# A nanobody against an Actinomadura anti-sigma factor antagonist

Target, an anti-sigma factor antagonist from Actinomadura (possibly one domain of it): MTSADRPAPPTGLSRERRPGATVVALRGELDMATAPALREALRIALRDPGALVVIDLADVTFCDASGLALLVGTRRRTEREGAAVVLAAPRPHLARLLEISGLDRYFSVHRTVEAAGLAGPGGGSAAA

Starting nanobody: QVQLVESGGGSVQPGESLRLSCQASGRLSSLNMVAWYRQAPGKQRELVARIKSDGRTNYGDSAWGRFTISRDNTRNTVYLQMTSLNVEDTAVYYCNGINLSTRSDITFNMYWGRGTQVTVSS

Predicted structure:
């Protein structure tokens, strides 16, 4: 679960539209309890997503299989609308979970939101 | 910050009715959506019913035709009227509120109650 480094933020999301990208920052726990409501929130937040969506994971404090499924479903839905989806700033636990599940090859994963925005929709990072 | 308190749960027999209440500590009108979710042991929390601030409603598949969500802004309360209950309705029922903030672009903040147990058994 969450390390003792800092308290868990309340679960939610914030959307910020930027030139060239829509950034959605997820907060809190992504699990069986929260995923259904977050899915609905993401559907609302990602209407007309533009060409690139960056999912900022810096404040995600816990994620299980339901949380991973939420991220996968969000990418699939958003790409049907013509936008690429990339992930940014996962904490070490979530980065490990993405690696173990093989989803670090499915997603373009970046250290920062800034790096993710520069990489663009095709995932121009060296990994892949 | 908004607190949500559920009440009205209990044990009933199949075919009976219950009305659940969710009372908000802040103004209910500040919540853009209020929903009832339920979670049986070992299952993912699932949407039962949702009501938007404009009164529009949506129902989960398990609730179609049997449950009605409503809101009373003067009492700061959202209700779930449940009828024709069966054993598969046994779960903890959670009130969920979503506040939309336009301070920067769009922000969703989720608030959850502690839940109220509904048990349907003969």
């Amino acid at each position: 679960m969450t390390s003792a480094d800092r308290p868990a933020p309340p679960t939610g999301l914030s959307r910020e539209r930027r030139p060239g990208a829509t950034v959605v920052a997820l907060r809190g726990e992504l699990d069986m309890a929260t995923a259904p409501a977050l899915r609905e929130a993401l559907r609302i937040a990602l209407r007309d997503p533009g060409a690139l969506v960056v999912i900022d994971l810096a404040d995600v404090t816990f994620c299980d299989a339901s949380g991973l499924a939420l991220l996968v479903g969000t990418r699939r839905r958003t790409e049907r609308e013509g936008a690429a989806v990339v992930l940014a700033a996962p904490r070490p636990h979530l980065a490990r979970l993405l690696e173990i599940s093989g989803l670090d090859r499915y997603f373009s994963v970046h250290r920062t939101v800034e790096a993710a925005g520069l990489a663009g929709p095709g995932g121009g990072s060296a990994a892949a | 910050q908004v607190q949500l308190v559920e009440s009205g749960g209990g044990s009933v027999q199949p075919g009976e009715s219950l009305r659940l209440s969710c009372q908000a500590s802040g103004r209910l009108s500040s919540l853009n959506m209020v929903a009832w979710y339920r979670q049986a042991p070992g299952k993912q929390r699932e949407l039962v019913a949702r009501i938007k601030s404009d009164g529009r409603t949506n129902y989960g598949d398990s609730a179609w035709g049997r449950f009605t969500i409503s809101r009373d802004n003067t009492r700061n309360t959202v209700y779930l009227q449940m009828t024709s209950l069966n054993v598969e309705d046994t779960a903890v029922y959670y009130c969920n509120g979503i506040n939309l903030s336009t301070r920067s672009d769009i922000t969703f903040n989720m608030y959850w109650g502690r839940g109220t147990q509904v048990t349907v058994s003969s």

The site spans a target strand from G12 to R17, neighbouring R27, a helix from A35 to A45, and nearby loops. The binder's CDR3 runs along the strand, hydrogen-bonding backbone to backbone with target T11, L13 and R15, while its framework rests against target M32, A33, P36 and A37.

All structures and binding outcomes here are predictions, with no measurements behind them. Numbering is sequential along each chain and follows no antibody scheme. Substitutions are always in the binder, and each variant is built on the running best, initially the starting nanobody.

## CDR3 along the target strand

The first substitution is D105I. Binder D105 lies against target R15 and E16, forming a salt bridge with R15 and a hydrogen bond to the backbone of R17. Predicted binding goes down, and the variant has no reliable modelled placement. Isoleucine can make neither polar interaction, which may explain the loss.

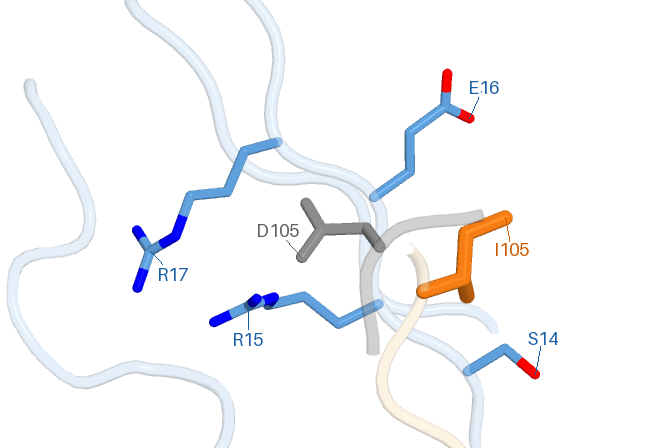
D105I beside target R15, E16 and R17, with the old side chain gray, the new one orange and target residues blue. Each close-up shows one of several predicted models, with close polar atoms joined by dashes; only those that persist from model to model count as bonds in the text.

T107H+N109H replaces the binder's hydrogen-bond partners for target S14 and R27, respectively. The predicted outcome is a loss of affinity, with the binding geometry left uncertain. The rings may fit poorly along the strand, but neither can be blamed individually.

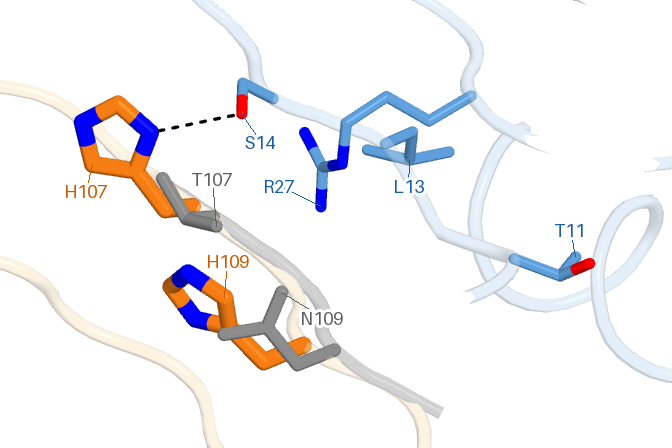
T107H+N109H near target S14 and R27.

D105E+I106K lengthens the acid that pairs with target R15 and replaces an isoleucine that lies against R15 and bonds to its backbone. The pair is expected to reduce binding. No dependable complex emerges; a lysine beside the target's arginine could be repelled, or the longer acid misplaced.

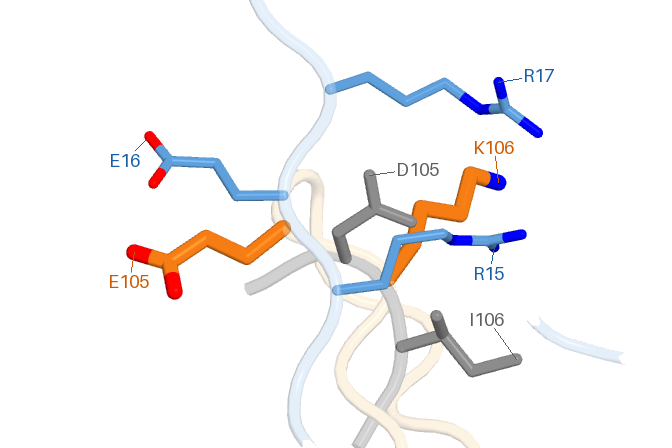
D105E+I106K beside target R15, E16 and R17.

D105L+F108V+N109R alters the binder's partners for target R15 and R27, along with F108. That ring sits among target L13, A41 and I44, while its backbone bonds to L13 and R27. The computed verdict is worse, with no trustworthy placement. A lost salt bridge, a much smaller hydrophobe and an arginine facing target R27 are all plausible costs.

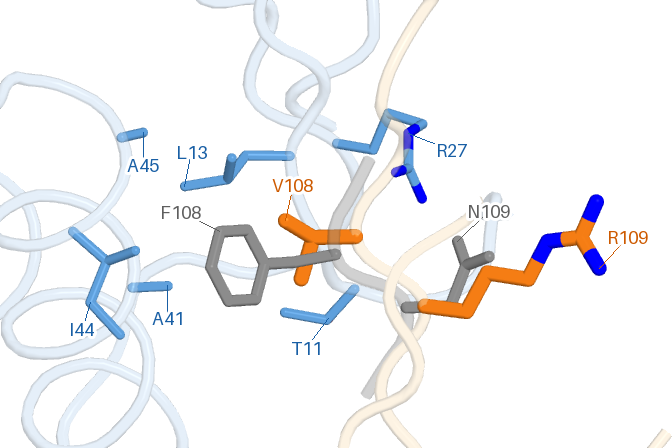
F108V and N109R near target L13, R27, A41 and I44, with the variant laid onto the earlier pose.

D105E+T107S makes conservative changes to the residues bonding with target R15 and S14. Against the running best, it is predicted to be a poorer binder, and its position is unresolved. Charge and hydroxyl both survive, so side-chain length or shape may matter.

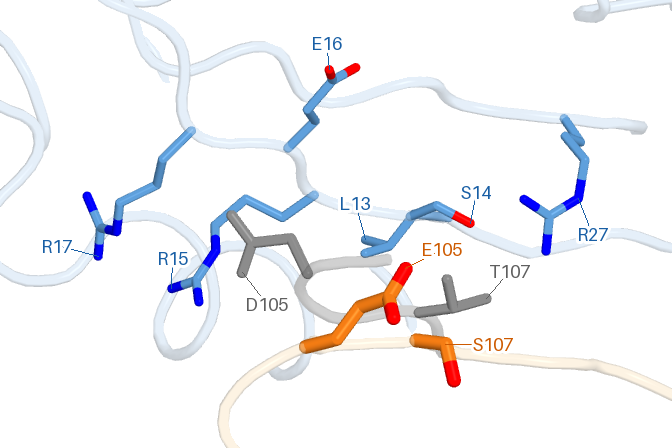
D105E+T107S near target S14, R15, E16 and R17.

## Between the strand and the helix

F108E puts an acid in place of the ring lying among target L13, A41 and I44. It renders the binder less potent in the prediction, with no convincing bound arrangement. Burying a charge among these nonpolar side chains is probably costly.

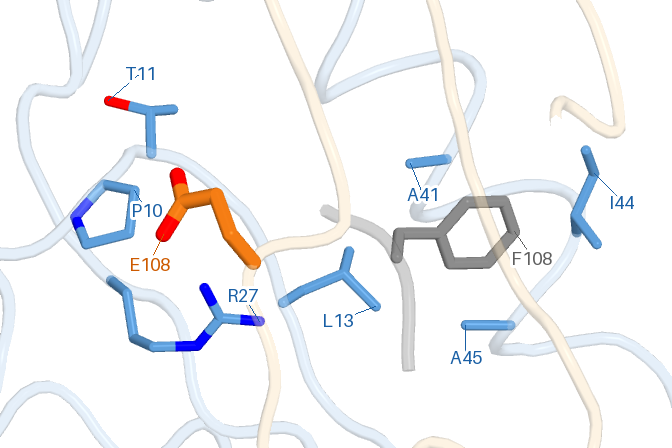
F108E near target L13, A41 and I44, with the variant laid onto the earlier pose.

F108N offers the same patch a small, neutral amide instead of the ring. Modelled binding falls, and the placement is again uncertain. Together with F108E, this suggests that the patch disfavors polar groups whether or not they are charged.

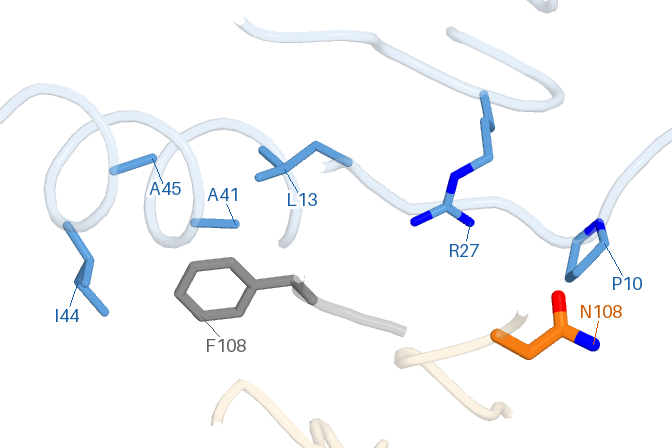
F108N near target L13, A41 and I44, with the variant laid onto the earlier pose.

R50G+M110F removes the CDR2 salt bridge to target E40 and replaces a methionine that contacts target T11, A37 and L38. The prediction is a loss of affinity, without a credible complex. Either the missing charge pair or a rigid ring in the methionine's space could be responsible.

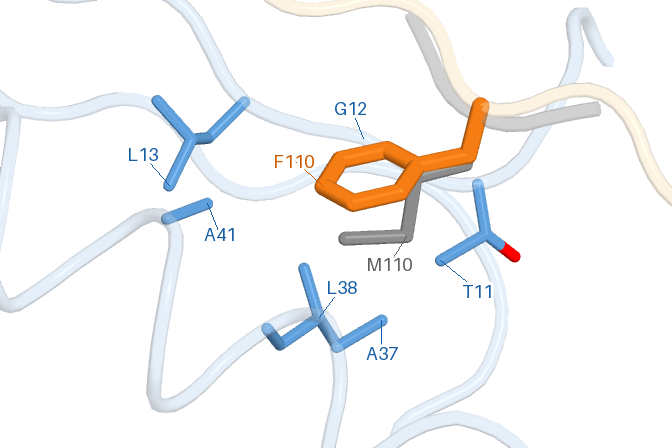
M110F near target T11, A37, L38 and A41.

D105N+N109S neutralizes the acid facing target R15 and shortens the amide bonded to target R27. These substitutions are predicted to weaken binding and leave the pose in doubt. Both stay polar, so polarity alone seems insufficient at one or both positions.

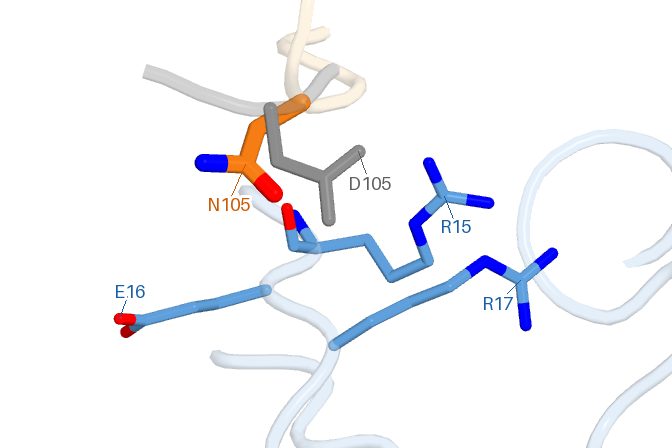
D105N beside target R15, E16 and R17.

R50I+F108W replaces the salt-bridge partner of target E40 and enlarges the ring against target L13, A41 and I44. The computed call is worse, and the binder finds no well-defined position. Tryptophan may crowd the patch, though the lost charge pair confounds that reading.

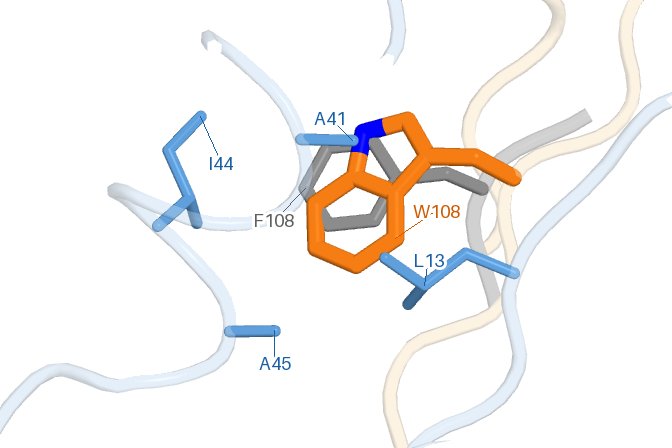
F108W among target L13, A41, I44 and A45.

I106L moves the branch point of a side chain resting on target R15, at a residue that also bonds to R15's backbone. Against the running best, the variant is predicted to be a better binder. Leucine keeps both interactions and also reaches target A45, so its shape probably helps it span the gap from strand to helix. I106L is carried forward.

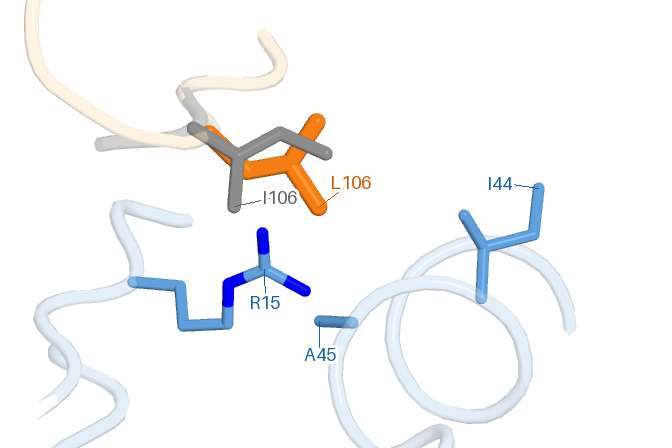
I106L near target R15, I44 and A45.

L100I+F108I changes a leucine with no lasting target contact and the ring among target L13, A41 and I44. It renders the binder far more potent in the prediction. Binder I108 keeps the ring's neighbours and backbone bonds, I100 grazes target I44, and binder T107 loses its hydrogen bond to target S14. A compact hydrophobe may seat better at 108, but the contacts change too little to explain so large a gain or apportion credit. Both substitutions join the running best.

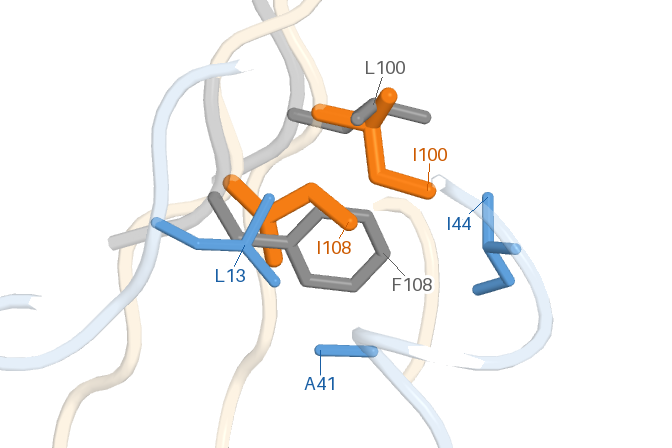
L100I+F108I near target L13, A41 and I44.

## The hydrophobic patch and its flanks

S104Y+T107Q+I108R replaces a serine that brushes target R15, a threonine lightly touching target L13, S14 and R27, and the isoleucine in the nonpolar patch. Predicted binding drops sharply, and no reliable pose remains. Arginine in the patch is a likely cause, consistent with the other polar residues tried at 108, although it is not tested alone.

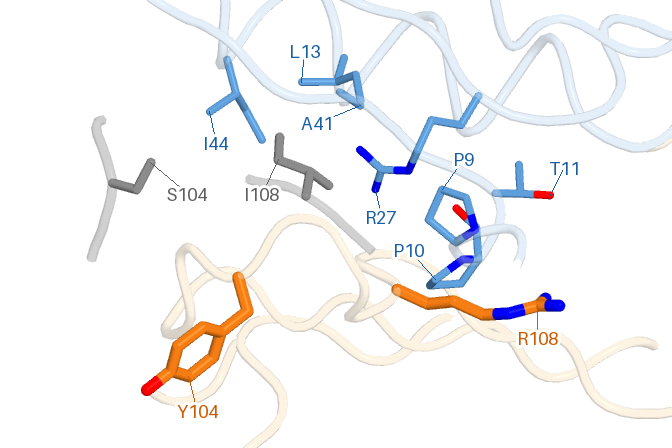
I108R and S104Y with target residues including L13, R27, A41 and I44, the variant laid onto the earlier pose.

S30G+T107I+M110L changes a CDR1 serine with no persistent contact, the lightly engaged threonine, and the methionine against target T11, A37 and L38. The predicted outcome is essentially unchanged affinity. Binder G30 stays clear of the target, I107 remains peripheral, and L110 reproduces the methionine's contacts, including the backbone bond to target T11. Leucine appears to be an adequate stand-in, but the running best stays as it is.

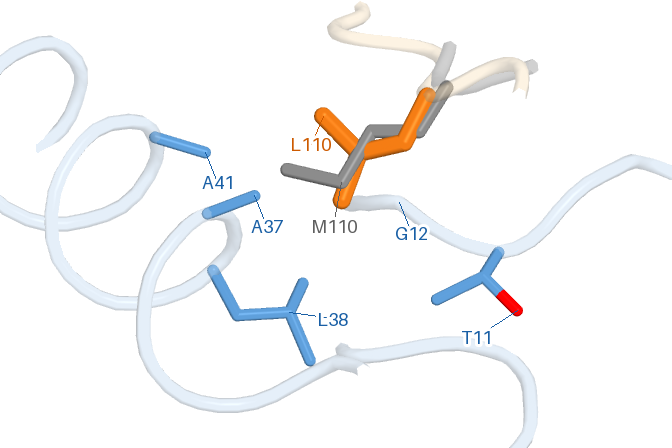
M110L near target T11, A37, L38 and A41.

R50Y+Y111M replaces an arginine that now only skims target E40 and a tyrosine resting against target P10. The pair is expected to reduce binding greatly. Neither new residue holds a contact, and the binder shifts. Its R45 loses the backbone bond to target M32, its Q44 leaves target P36, and its Y37 moves from target A37 to A33. Binder M33 and M110 pick up target A37 and T34, respectively, apparently without compensating. One or both original residues may help hold the framework in position.

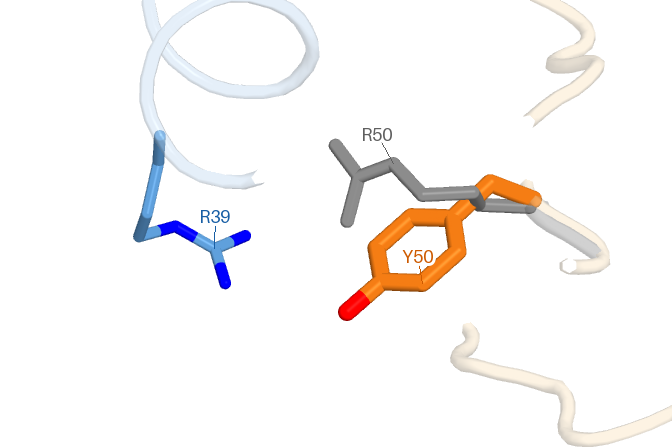
R50Y with target R39, the old binder laid onto the new pose.

L106I+I108L exchanges the leucine against target R15 and A45 with the isoleucine against target L13, A41 and I44. The computed verdict is far worse. The pose differs, with CDR3 slipping by two residues along the strand: binder I106 takes over the L13 patch, and L108 moves to target T11, T34, A37 and L38. Isoleucine at 106 keeps the original register in the starting design, so the slip probably reflects L108 or the combination. Even isomers need not be interchangeable.

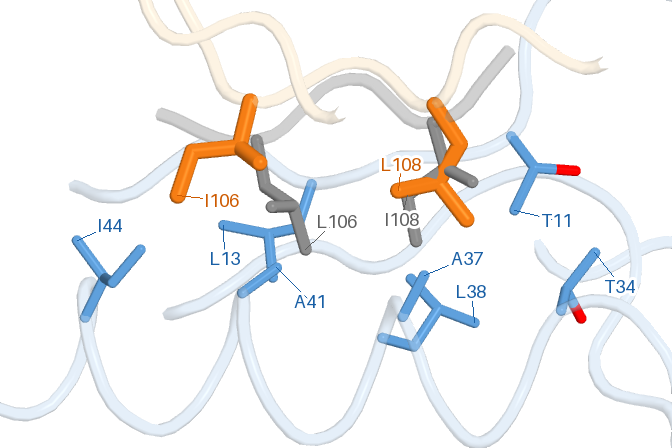
L106I+I108L near target T11, L13, A37, L38, A41 and I44, with the old binder laid onto the new pose.

## The helix face and the strand's edge

I98M+T107I+M110L changes an isoleucine with no stable target contact, the threonine grazing target L13, S14 and R27, and the methionine against target T11, A37 and L38. Against the running best, it is predicted to bind better. Binder M98 reaches target E40, A41 and I44, and binder Y37 gains contact with target P36, while I107 and L110 keep their predecessors' contacts. Since T107I and M110L make no difference alongside S30G, the likeliest source of the gain is methionine's longer reach to the helix. All three are carried forward.

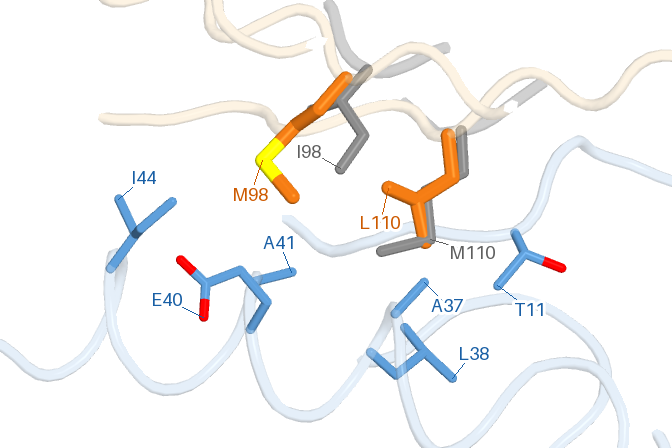
I98M and M110L near target A37, L38, E40, A41 and I44.

S104G+I107D+N109I changes a serine now without steady contact, the isoleucine brushing target L13, S14 and R27, and the asparagine hydrogen-bonded to R27. In the prediction, it renders the binder about as potent as before. Binder D107 forms a salt bridge with target R27, I109 only grazes target P10, T11 and R27, and G104 remains unengaged. One polar link to R27 may simply replace another, and the variant is not kept.

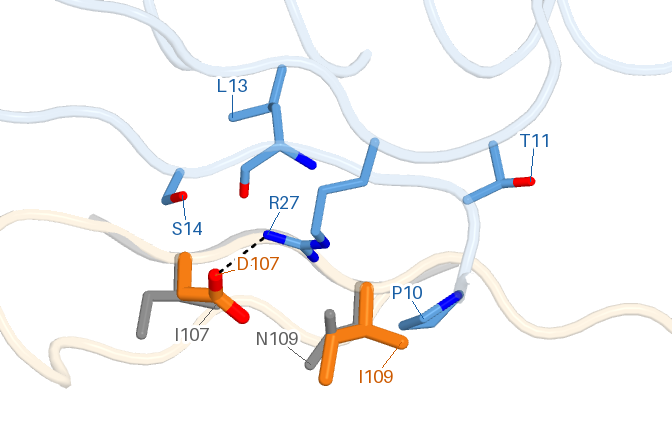
I107D and N109I near target T11, S14 and R27.

## What the target asks of a binder

The best design overall carries I98M+L100I+I106L+T107I+F108I+M110L. It is predicted to bind far better than the starting nanobody, and its interface is modelled with confidence.

Final sequence: QVQLVESGGGSVQPGESLRLSCQASGRLSSLNMVAWYRQAPGKQRELVARIKSDGRTNYGDSAWGRFTISRDNTRNTVYLQMTSLNVEDTAVYYCNGMNISTRSDLIINLYWGRGTQVTVSS

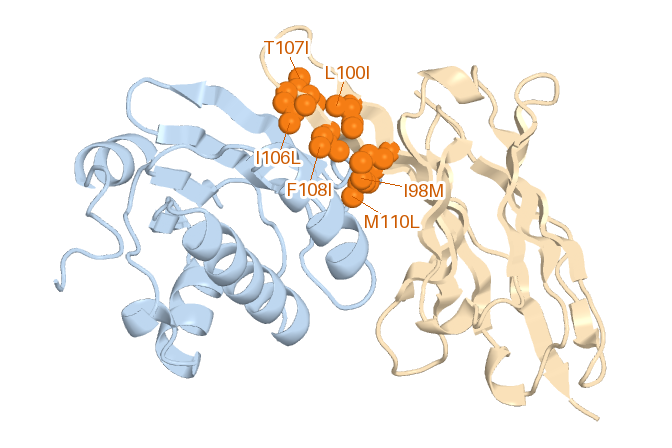
The final complex, with the target pale blue, the binder pale orange and side chains that differ from the start as orange spheres.

The predictions favor a CDR3 whose positions 106, 108 and 110 pair with the backbone of target R15, L13 and T11 and turn aliphatic side chains toward the helix. Leucine suits 106, where it reaches target A45; isoleucine suits 108, among target L13, A41 and I44; and leucine or methionine serves at 110. Methionine at 98 extends the cover over the helix.

Around this core, they favor keeping binder R50 opposite target E40 and a polar partner for target R27, such as binder N109. Aspartate remains the choice at 105, since every variant replacing it fares worse, although its salt bridge is absent from the final model. Position 107 is more tolerant. Framework residues Y37, Q44, R45 and W112 hold the target's M32 to A37 stretch, with Q44 also hydrogen-bonding to target S66.

The predictions argue against polar or charged side chains at 108, against exchanging the isomers at 106 and 108, and against changes that dislodge the framework. Larger rings at 108 and 110 are also suspect, though both appear only alongside the loss of binder R50.